An antibody Fv against a helix-turn-helix protein

The binder covers a patch of helices and neighbouring loops on a helix-turn-helix protein from Phyllobacteriaceae, a surface that mixes small residues with charged ones. The target sequence may be just one domain of that protein. Every structure and outcome here comes from prediction, with no affinity ever measured.

Target: MGEIIEAITAALNSGANVITALRDAYGYSIEDLSTTSGLAVSEVEDLEAGNIDPAKLARLTASLGLPEGLGQPEETGMPARLAS

Starting Fv: VH: EVKLHQSGAELVNPGASVKISCKAPGYTISNSLIEWVKQRPGHGLEWIGEILPGYGDTNYNEKFKDKATFTADTSSNTAYMQLSSLTSDDSAVYYCAKTLFHYWGQGTTVTVSS VL: DIELTQSPSSMYASLGERVTITCKASQDVKINLNWFQQKPGKSPKTLIYHASKLHDGVPSRFSGSGSGQDYSLIISSLEFEDMGIYYCLQIFGDISTFGGGTKLELK

Predicted structure:
């Protein structure tokens, strides 16, 4: 688990989309992420296209046991430290 | 161990409103999906809906959309559910949970007097 | 909404007995099914997530299996502390739904 989280974090810090980073780290397809998260395939595709719905991403990260907030856009009024 | 703490029991009149709090001491809830669940005496569990506090995103079970309202105060690390226009059918234990139901609060008993 | 049907609704079992509780979904939930235990006067406690994965701190006598629409919770050897009500929950749909529960009592 720690190695997977480090790989995802490094990819995000390099500007990768969160879904692309997750798929690469786990070796998952879009369908695999849909299955494990309970999101529809179209919803996972939307997230990978950069249309980040925070609640759907939170559901996906929670279902995988990943740290809360991973890959989320900046909250209103919060610094963008995790994004960089 | 993650522990959710809910506000205490409520005895309320029909037609009134009640606001239940859910707090996660030692954990920031901004990026936590907070789930709300109803359990009537002798009945099972019923999902009311969820909120993502830092973003305000909500998702309600259609059955409860005119009954329940979710809010949160991220500065106090607290999520809230308000129940309105209370009737005897609203007498139940209400739970909050987080991280797709992995962690649960202790429950808040709401009793609507006759 | 996705309906979950648990069977049996209640049962008696003896210490050391193997117990199986089932949960049938009205449609494919793609292993997005959790199991919970609720003891009298207590909040629910997570046992199993993703149909088969054991939550931290849950005894290894608990296991889950299934896919598609058909899921099972198994207690390999019943202990006194295992009495209570067991619920399944699907989190596949936009609306999460619980099964009706299975009350497990010591014979």
């Amino acid at each position: 688990m720690g190695e997977i989280i480090e790989a995802i974090t490094a990819a995000l810090n390099s500007g990768a989309n969160v879904i692309t980073a997750l798929r690469d780290a786990y070796g998952y397809s879009i369908e695999d992420l849909s299955t494990t998260s309970g999101l529809a395939v179209s919803e996972v595709e939307d997230l990978e296209a950069g249309n980040i719905d925070p609640a759907k991403l939170a559901r996906l990260t929670a279902s995988l046991g990943l740290p809360e907030g991973l890959g989320q856009p900046e909250e209103t009024g919060m610094p963008a430290r995790l994004a960089s | 161990e993650v522990k959710l703490h809910q506000s205490g029991a409520e005895l309320v009149n029909p037609g009134a409103s009640v606001k239940i709090s859910c707090k996660a001491p030692g954990y920031t809830i901004s990026n936590s999906l907070i789930e709300w669940v109803k359990q009537r005496p002798g009945h099972g569990l019923e999902w009311i809906g969820e909120i993502l506090p830092g973003y305000g995103d909500t998702n309600y079970n259609e059955k409860f959309k005119d009954k329940a309202t979710f809010t949160a105060d991220t500065s106090s690390n607290t999520a809230y559910m308000q129940l309105s226009s209370l009737t005897s059918d609203d007498s139940a234990v209400y739970y909050c949970a987080k991280t797709l139901f992995h962690y649960w609060g202790q429950g808040t008993t709401v009793t609507v007097s006759s | 909404d996705i309906e979950l049907t648990q069977s049996p609704s209640s049962m008696y079992a003896s210490l050391g007995e193997r117990v199986t509780i089932t949960c049938k979904a009205s449609q494919d939930v793609k292993i997005n099914l959790n199991w919970f235990q609720q003891k009298p006067g207590k909040s629910p406690k997570t046992l199993i997530y993703h149909a088969s994965k054991l939550h931290d701190g849950v005894p290894s006598r608990f296991s889950g299996s299934g896919s598609g629409q058909d899921y099972s919770l198994i207690i390999s050897s019943l202990e006194f502390e295992d009495m209570g009500i067991y619920y399944c929950l699907q989190i596949f749909g936009d609306i999460s739904t619980f099964g009706g529960g299975t009350k497990l009592e010591l014979k």

Numbering runs sequentially along each chain, without an antibody numbering scheme. At the start, the heavy chain lies over the target from D53 to E75, while the light chain covers T35 to G38, and both reach R59 and S63. Each trial makes one swap in the running best, which is initially the starting design.

Trial 1. With light-chain K30->T, the binder likely ranks alongside the running best. The lysine in CDR-L1 rests against target T35, whereas the shorter threonine only grazes it. Neither that contact nor the lysine's charge seems to contribute much. K30 stays.

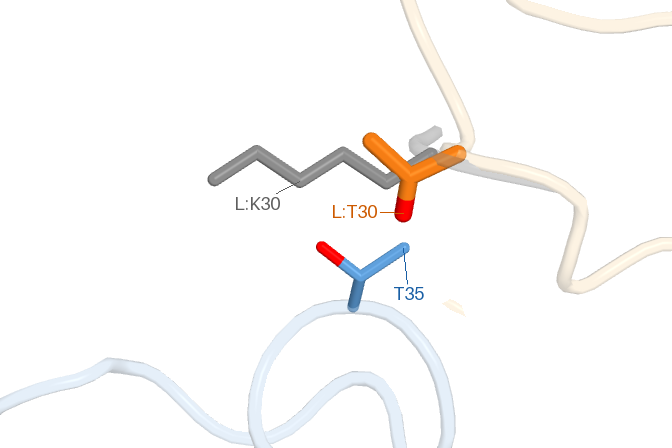
Light-chain K30->T beside target T35, with the old side chain in gray, the new one in orange and the target's residues in blue. The close-ups each come from a single predicted structure, whose polar contacts are dashed; the text goes by what most predictions agree on, which may be fewer bonds.

Trial 2. The heavy-chain L52->A swap sharply decreases predicted affinity. This CDR-H2 leucine lies against target P54, A55 and A58, a small nonpolar patch on a helix. The alanine variant has no reliable pose, so its contacts are unknown, but a lone methyl group probably cannot cover that patch. L52 is kept.

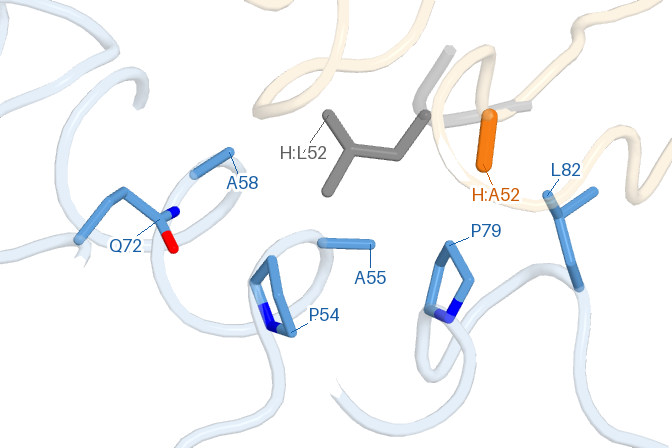
Heavy-chain L52->A, shown with target P54, A55 and A58.

Trial 3. Versus the running best, the heavy-chain G54->R variant is probably the weaker binder. The CDR-H2 glycine just brushes target E75. An arginine might seem a natural partner for that acid, yet the variant cannot be placed with confidence. The loop may need glycine's backbone freedom or lack room for a large side chain. G54 remains.

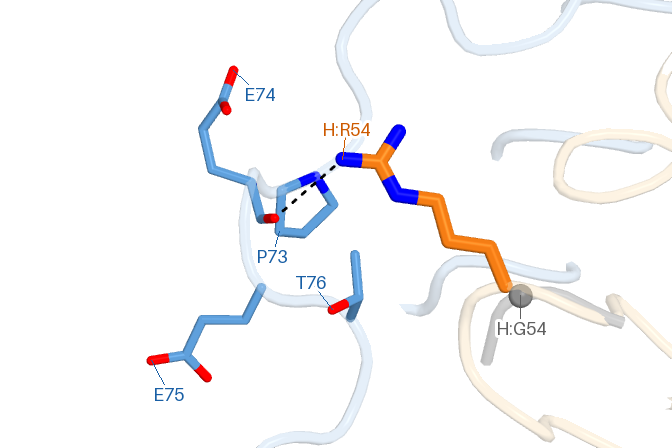
Heavy-chain G54->R near target P73, E74, E75 and T76.

Trial 4. The predicted interaction between the target and the light-chain K30->R variant benefits. Where lysine simply leans on target T35, arginine lies against S34 and T35 and hydrogen-bonds to both. Nearby, light-chain G93 gains a backbone hydrogen bond with target G38, while light-chain F92 loses its bond to target R59. Lysine is positive too and does no better than threonine, so the gain probably comes from arginine's reach and its broad, hydrogen-bonding tip. R30 joins the running best.

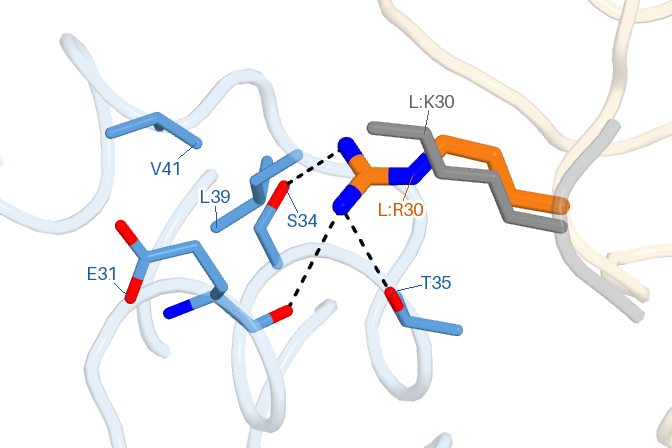
Light-chain K30->R, shown with target S34, T35 and L39.

Trial 5. Here is the prediction for heavy-chain S32->G: binding is far down. The CDR-H1 serine hydrogen-bonds to target E68, an acid also held by heavy-chain K98 in a salt bridge. Glycine removes the hydroxyl and may loosen the loop, and no dependable pose emerges. S32 stays.

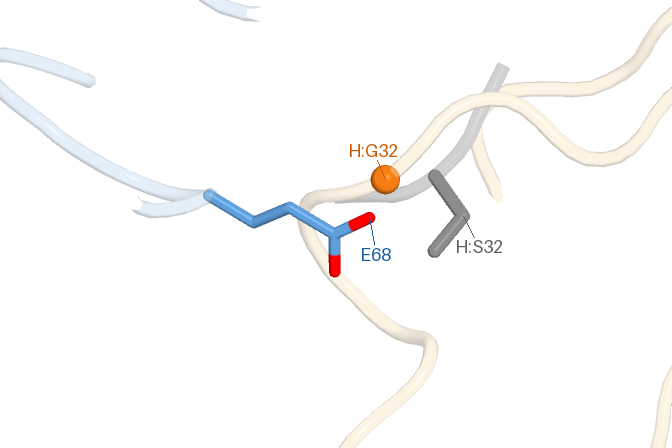
Heavy-chain S32->G beside target E68.

Trial 6. With heavy-chain Y55->L, the binder likely ranks far below the running best. This CDR-H2 tyrosine spreads across target P54, Q72, P73 and E75 and hydrogen-bonds to the P73 backbone. The leucine variant has no trustworthy pose. Leucine lacks both the flat ring, which suits proline, and the hydroxyl, so either loss could be responsible. Y55 is retained.

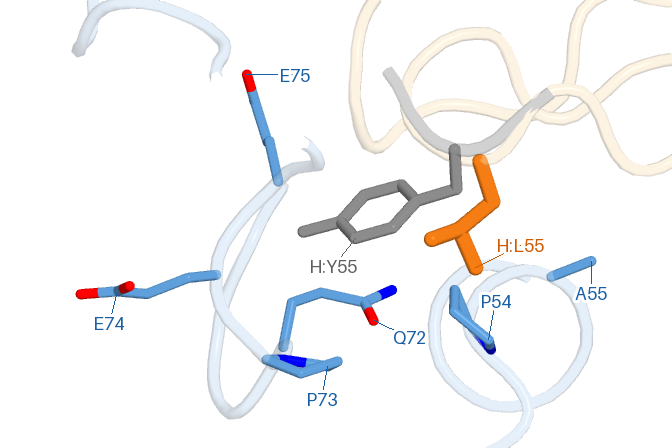
Heavy-chain Y55->L, laid onto the earlier design's pose, with target P54, Q72, P73 and E75.

Trial 7. The light-chain N32->L swap greatly decreases the computed affinity. The CDR-L1 asparagine hydrogen-bonds to the backbone of target T35 and G38, where a helix gives way to a loop. Leucine is similar in size but cannot make such bonds, and the variant's placement is uncertain. It would probably leave those polar backbone groups without a partner. N32 stays.

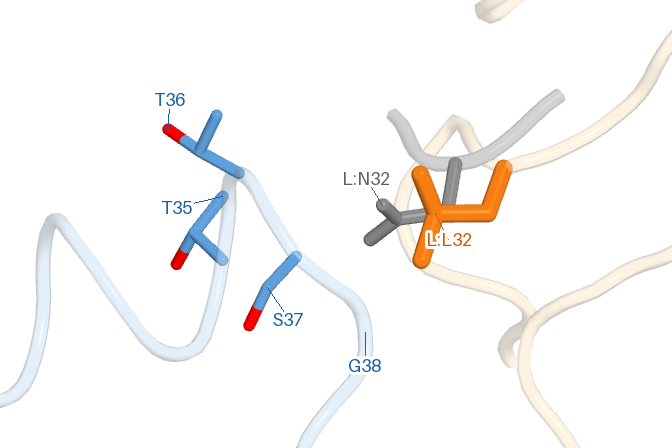
Light-chain N32->L against target T35, T36, S37 and G38.

Trial 8. Versus the running best, the light-chain N32->T variant is probably the weaker binder. Threonine touches target G38 but makes none of asparagine's hydrogen bonds. Light-chain R30 loses its bond to target T35, light-chain G93 loses its bond to target R59, and heavy-chain L52 slips off target A55. Light-chain H50 does gain a bond to the target S63 backbone. Threonine's polarity may explain why it fares less badly than leucine, but the site appears to need the amide's reach. N32 is kept again.

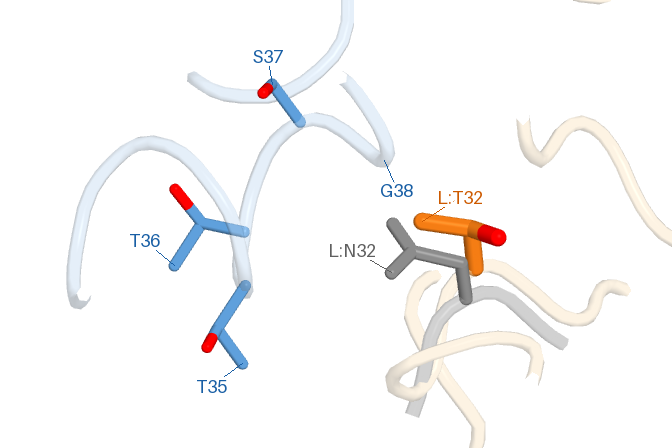
Light-chain N32->T against target T35, T36, S37 and G38.

Trial 9. The modelled interaction between the target and the heavy-chain L100->M variant suffers badly. The CDR-H3 leucine nestles against target R59, A62 and S63. Methionine is also hydrophobic, yet gives no convincing pose. The helix face may call for leucine's compact, branched shape over a longer, floppier chain. L100 remains.

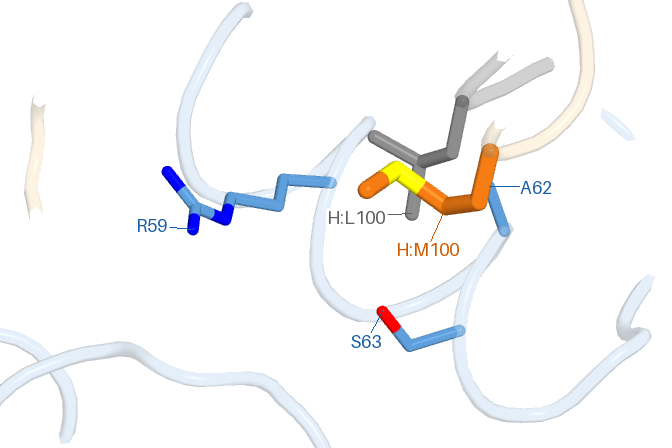
Heavy-chain L100->M, shown with target R59, A62 and S63.

Trial 10. For heavy-chain S32->Y, the prediction is that binding is far down. Tyrosine keeps a hydroxyl but carries it on a bulky ring, well beyond where serine meets target E68. No reliable pose results. Taken with the glycine trial, this suggests that the hydroxyl must sit close to the backbone. S32 stays.

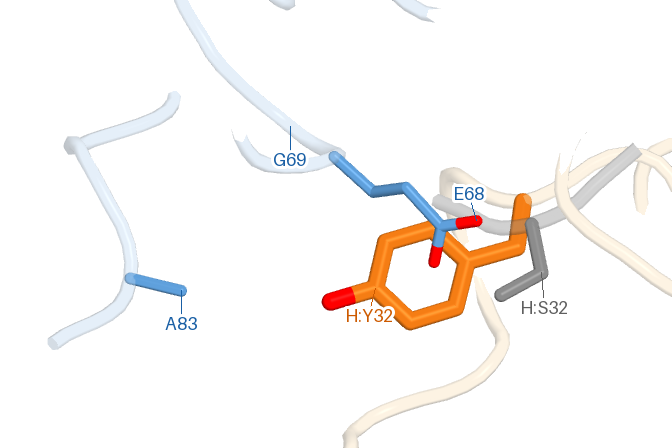
Heavy-chain S32->Y near target E68 and G69.

Trial 11. With heavy-chain T28->S, the binder likely ranks level with the running best. The CDR-H1 threonine has no consistent contact with the target, and serine only skims target E68. Light-chain G93 loses its backbone bonds to target G38 and R59, evidently at little net cost. Removing a methyl group at the rim seems to matter little, and T28 is kept.

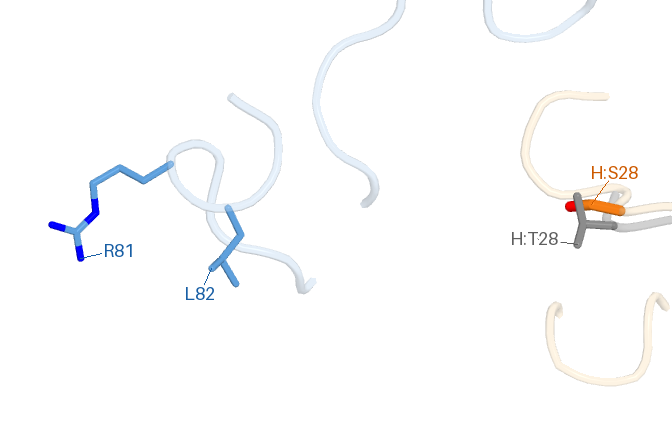
Heavy-chain T28->S, shown with target R81 and L82.

Trial 12. The heavy-chain D57->K swap increases predicted affinity. The CDR-H2 aspartate hydrogen-bonds to the target A55 backbone but sits close to target D53, another acid. Lysine gives up that bond, stays against A55 and forms a salt bridge with D53. Heavy-chain L52 loses touch with A55. Trading repulsion for attraction plausibly outweighs these losses, and K57 is carried forward alongside light-chain R30.

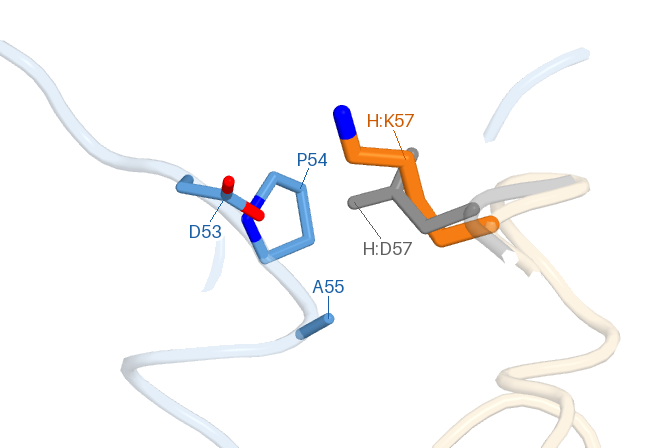
Heavy-chain D57->K beside target D53, P54 and A55.

Trial 13. Versus the running best, the heavy-chain K57->E variant is probably the weaker binder. Glutamate lies against target P54 and A55 and restores the bond to the A55 backbone, and heavy-chain L52 regains its A55 contact. However, the salt bridge gives way to a negative charge beside target D53. Both acids trail lysine here, which suggests that charge matters more than the recovered contacts. K57 stays.

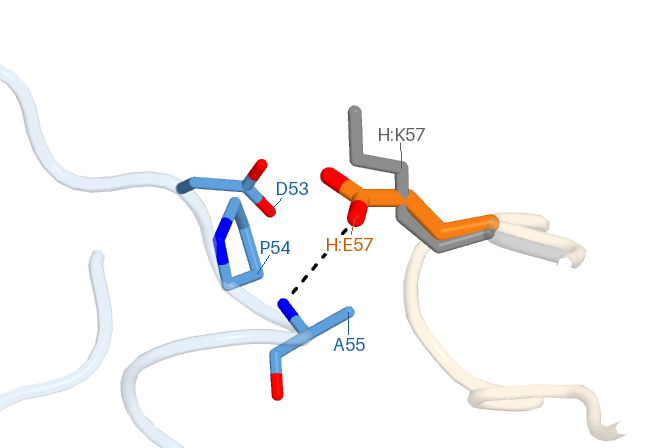
Heavy-chain K57->E beside target D53, P54 and A55.

Trial 14. The predicted interaction between the target and the heavy-chain S32->N variant suffers severely. Asparagine could in principle replace serine as a hydrogen-bond donor to target E68, but the variant finds no credible pose. With glycine, tyrosine and asparagine all faring poorly, the position seems to need serine's particular combination of small size and a hydroxyl. S32 is retained.

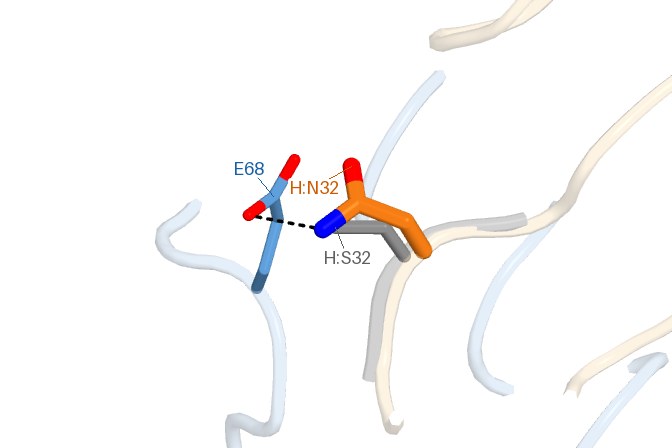
Heavy-chain S32->N beside target E68.

Trial 15. Here is the computed call for heavy-chain S30->A: binding is down. This CDR-H1 serine makes only glancing contact with target E75, and alanine makes no steady contact at all. Far away, light-chain R30 picks up a contact with target T35. These small shifts do not explain the drop. S30 remains.

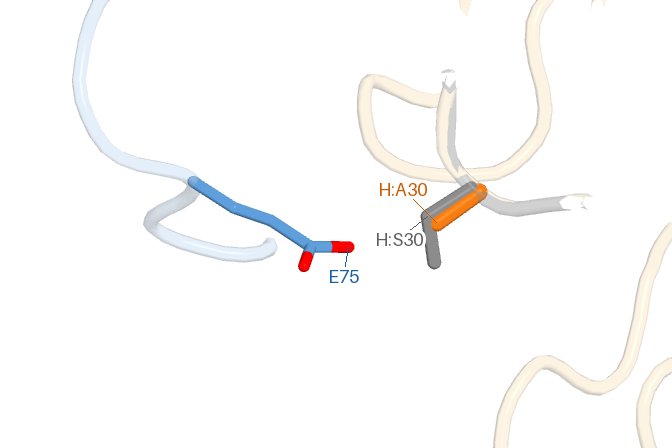
Heavy-chain S30->A near target E75.

Trial 16. With heavy-chain N31->Y, the binder likely ranks above the running best. The CDR-H1 asparagine rests on target E68 and G69. Tyrosine keeps those contacts, extends to target M78, P79 and R81, and hydrogen-bonds to the P79 backbone. Heavy-chain T28 now meets P79 too, and heavy-chain Y55 meets M78. The ring appears to give the target's C-terminal tail a surface to settle on, enlarging the interface. Y31 enters the running best.

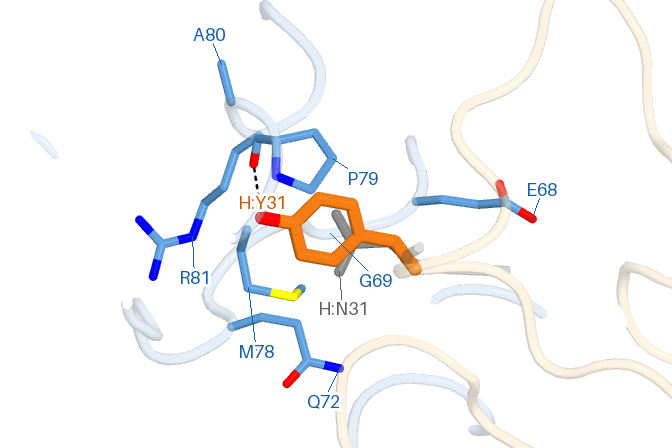
Heavy-chain N31->Y, shown with target E68, G69, M78, P79 and R81.

Trial 17. The light-chain F92->R swap leaves predicted affinity about the same. The CDR-L3 phenylalanine lies against target G38, whereas arginine only brushes G38 and R59. That such different side chains perform alike suggests the ring contributes little, in keeping with a loop whose hydrogen bonds to the target come from its backbone. F92 stays.

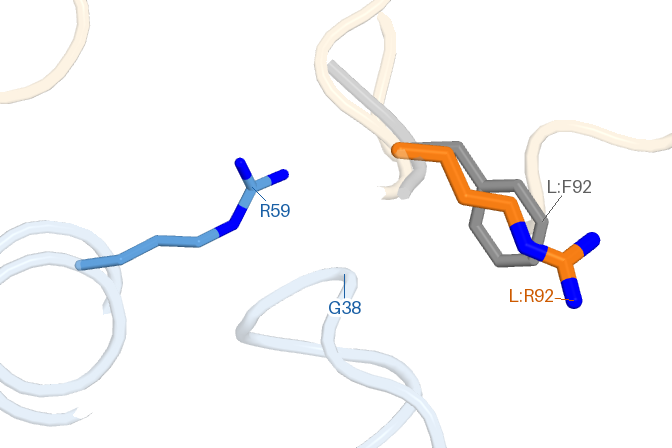
Light-chain F92->R near target G38 and R59.

Trial 18. Versus the running best, which now carries heavy-chain Y31, the heavy-chain S30->A variant is probably an equally good binder. Serine now lies against target M78, and alanine against target P79. The same swap was unfavorable in trial 15. With the tail drawn in, either small side chain may find something to lean on, so a swap's effect can depend on its neighbours. S30 is kept.

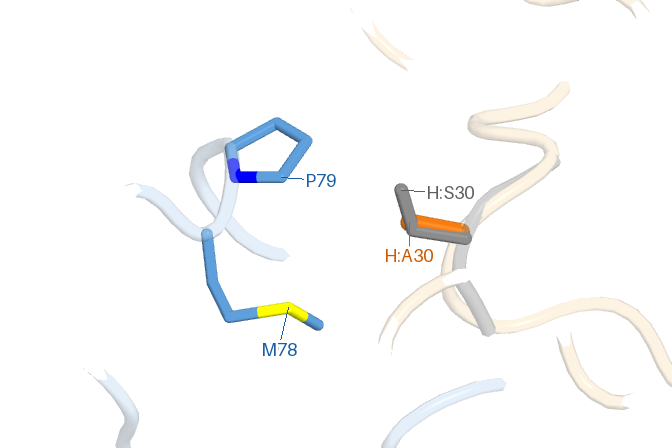
Heavy-chain S30->A beside target M78 and P79.

The best design overall is the one from trial 16, combining light-chain K30->R with heavy-chain D57->K/N31->Y. It is predicted to bind far better than the start, although its modelled interface is only moderately confident.

Final Fv: VH: EVKLHQSGAELVNPGASVKISCKAPGYTISYSLIEWVKQRPGHGLEWIGEILPGYGKTNYNEKFKDKATFTADTSSNTAYMQLSSLTSDDSAVYYCAKTLFHYWGQGTTVTVSS VL: DIELTQSPSSMYASLGERVTITCKASQDVRINLNWFQQKPGKSPKTLIYHASKLHDGVPSRFSGSGSGQDYSLIISSLEFEDMGIYYCLQIFGDISTFGGGTKLELK

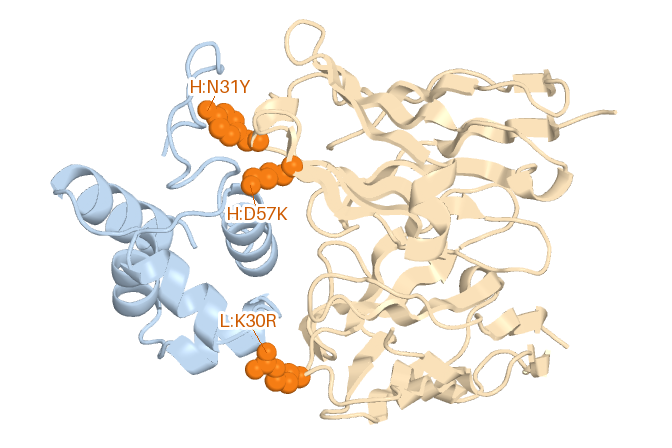
The whole final complex, with the target in pale blue, the binder in pale orange and the side chains that differ from the start as orange spheres.

For this target, the predictions favor a closely fitted heavy-chain core: a small serine at 32 bonding to target E68, leucine at 52 against target P54 and A58, tyrosine at 55 along the target loop around P73, and leucine at 100 against target R59, A62 and S63. Heavy-chain K98 also pairs with E68, though it is never varied. On the light chain, they favor asparagine at 32 to bond with the backbone of target T35 and G38.

Around that core, they favor tyrosine at heavy-chain 31 to engage the target's tail, arginine at light-chain 30 to hydrogen-bond around target S34, and lysine at heavy-chain 57 near target D53. The final model shows that lysine against target P54 and A55 without the salt bridge, so avoiding an acid may matter as much as pairing charges. Heavy-chain 28 and light-chain 92 tolerate the swaps tried, as does heavy-chain 30 once Y31 is present. The predictions argue against an acid at heavy-chain 57, arginine in place of heavy-chain G54, and even conservative-looking swaps in the core.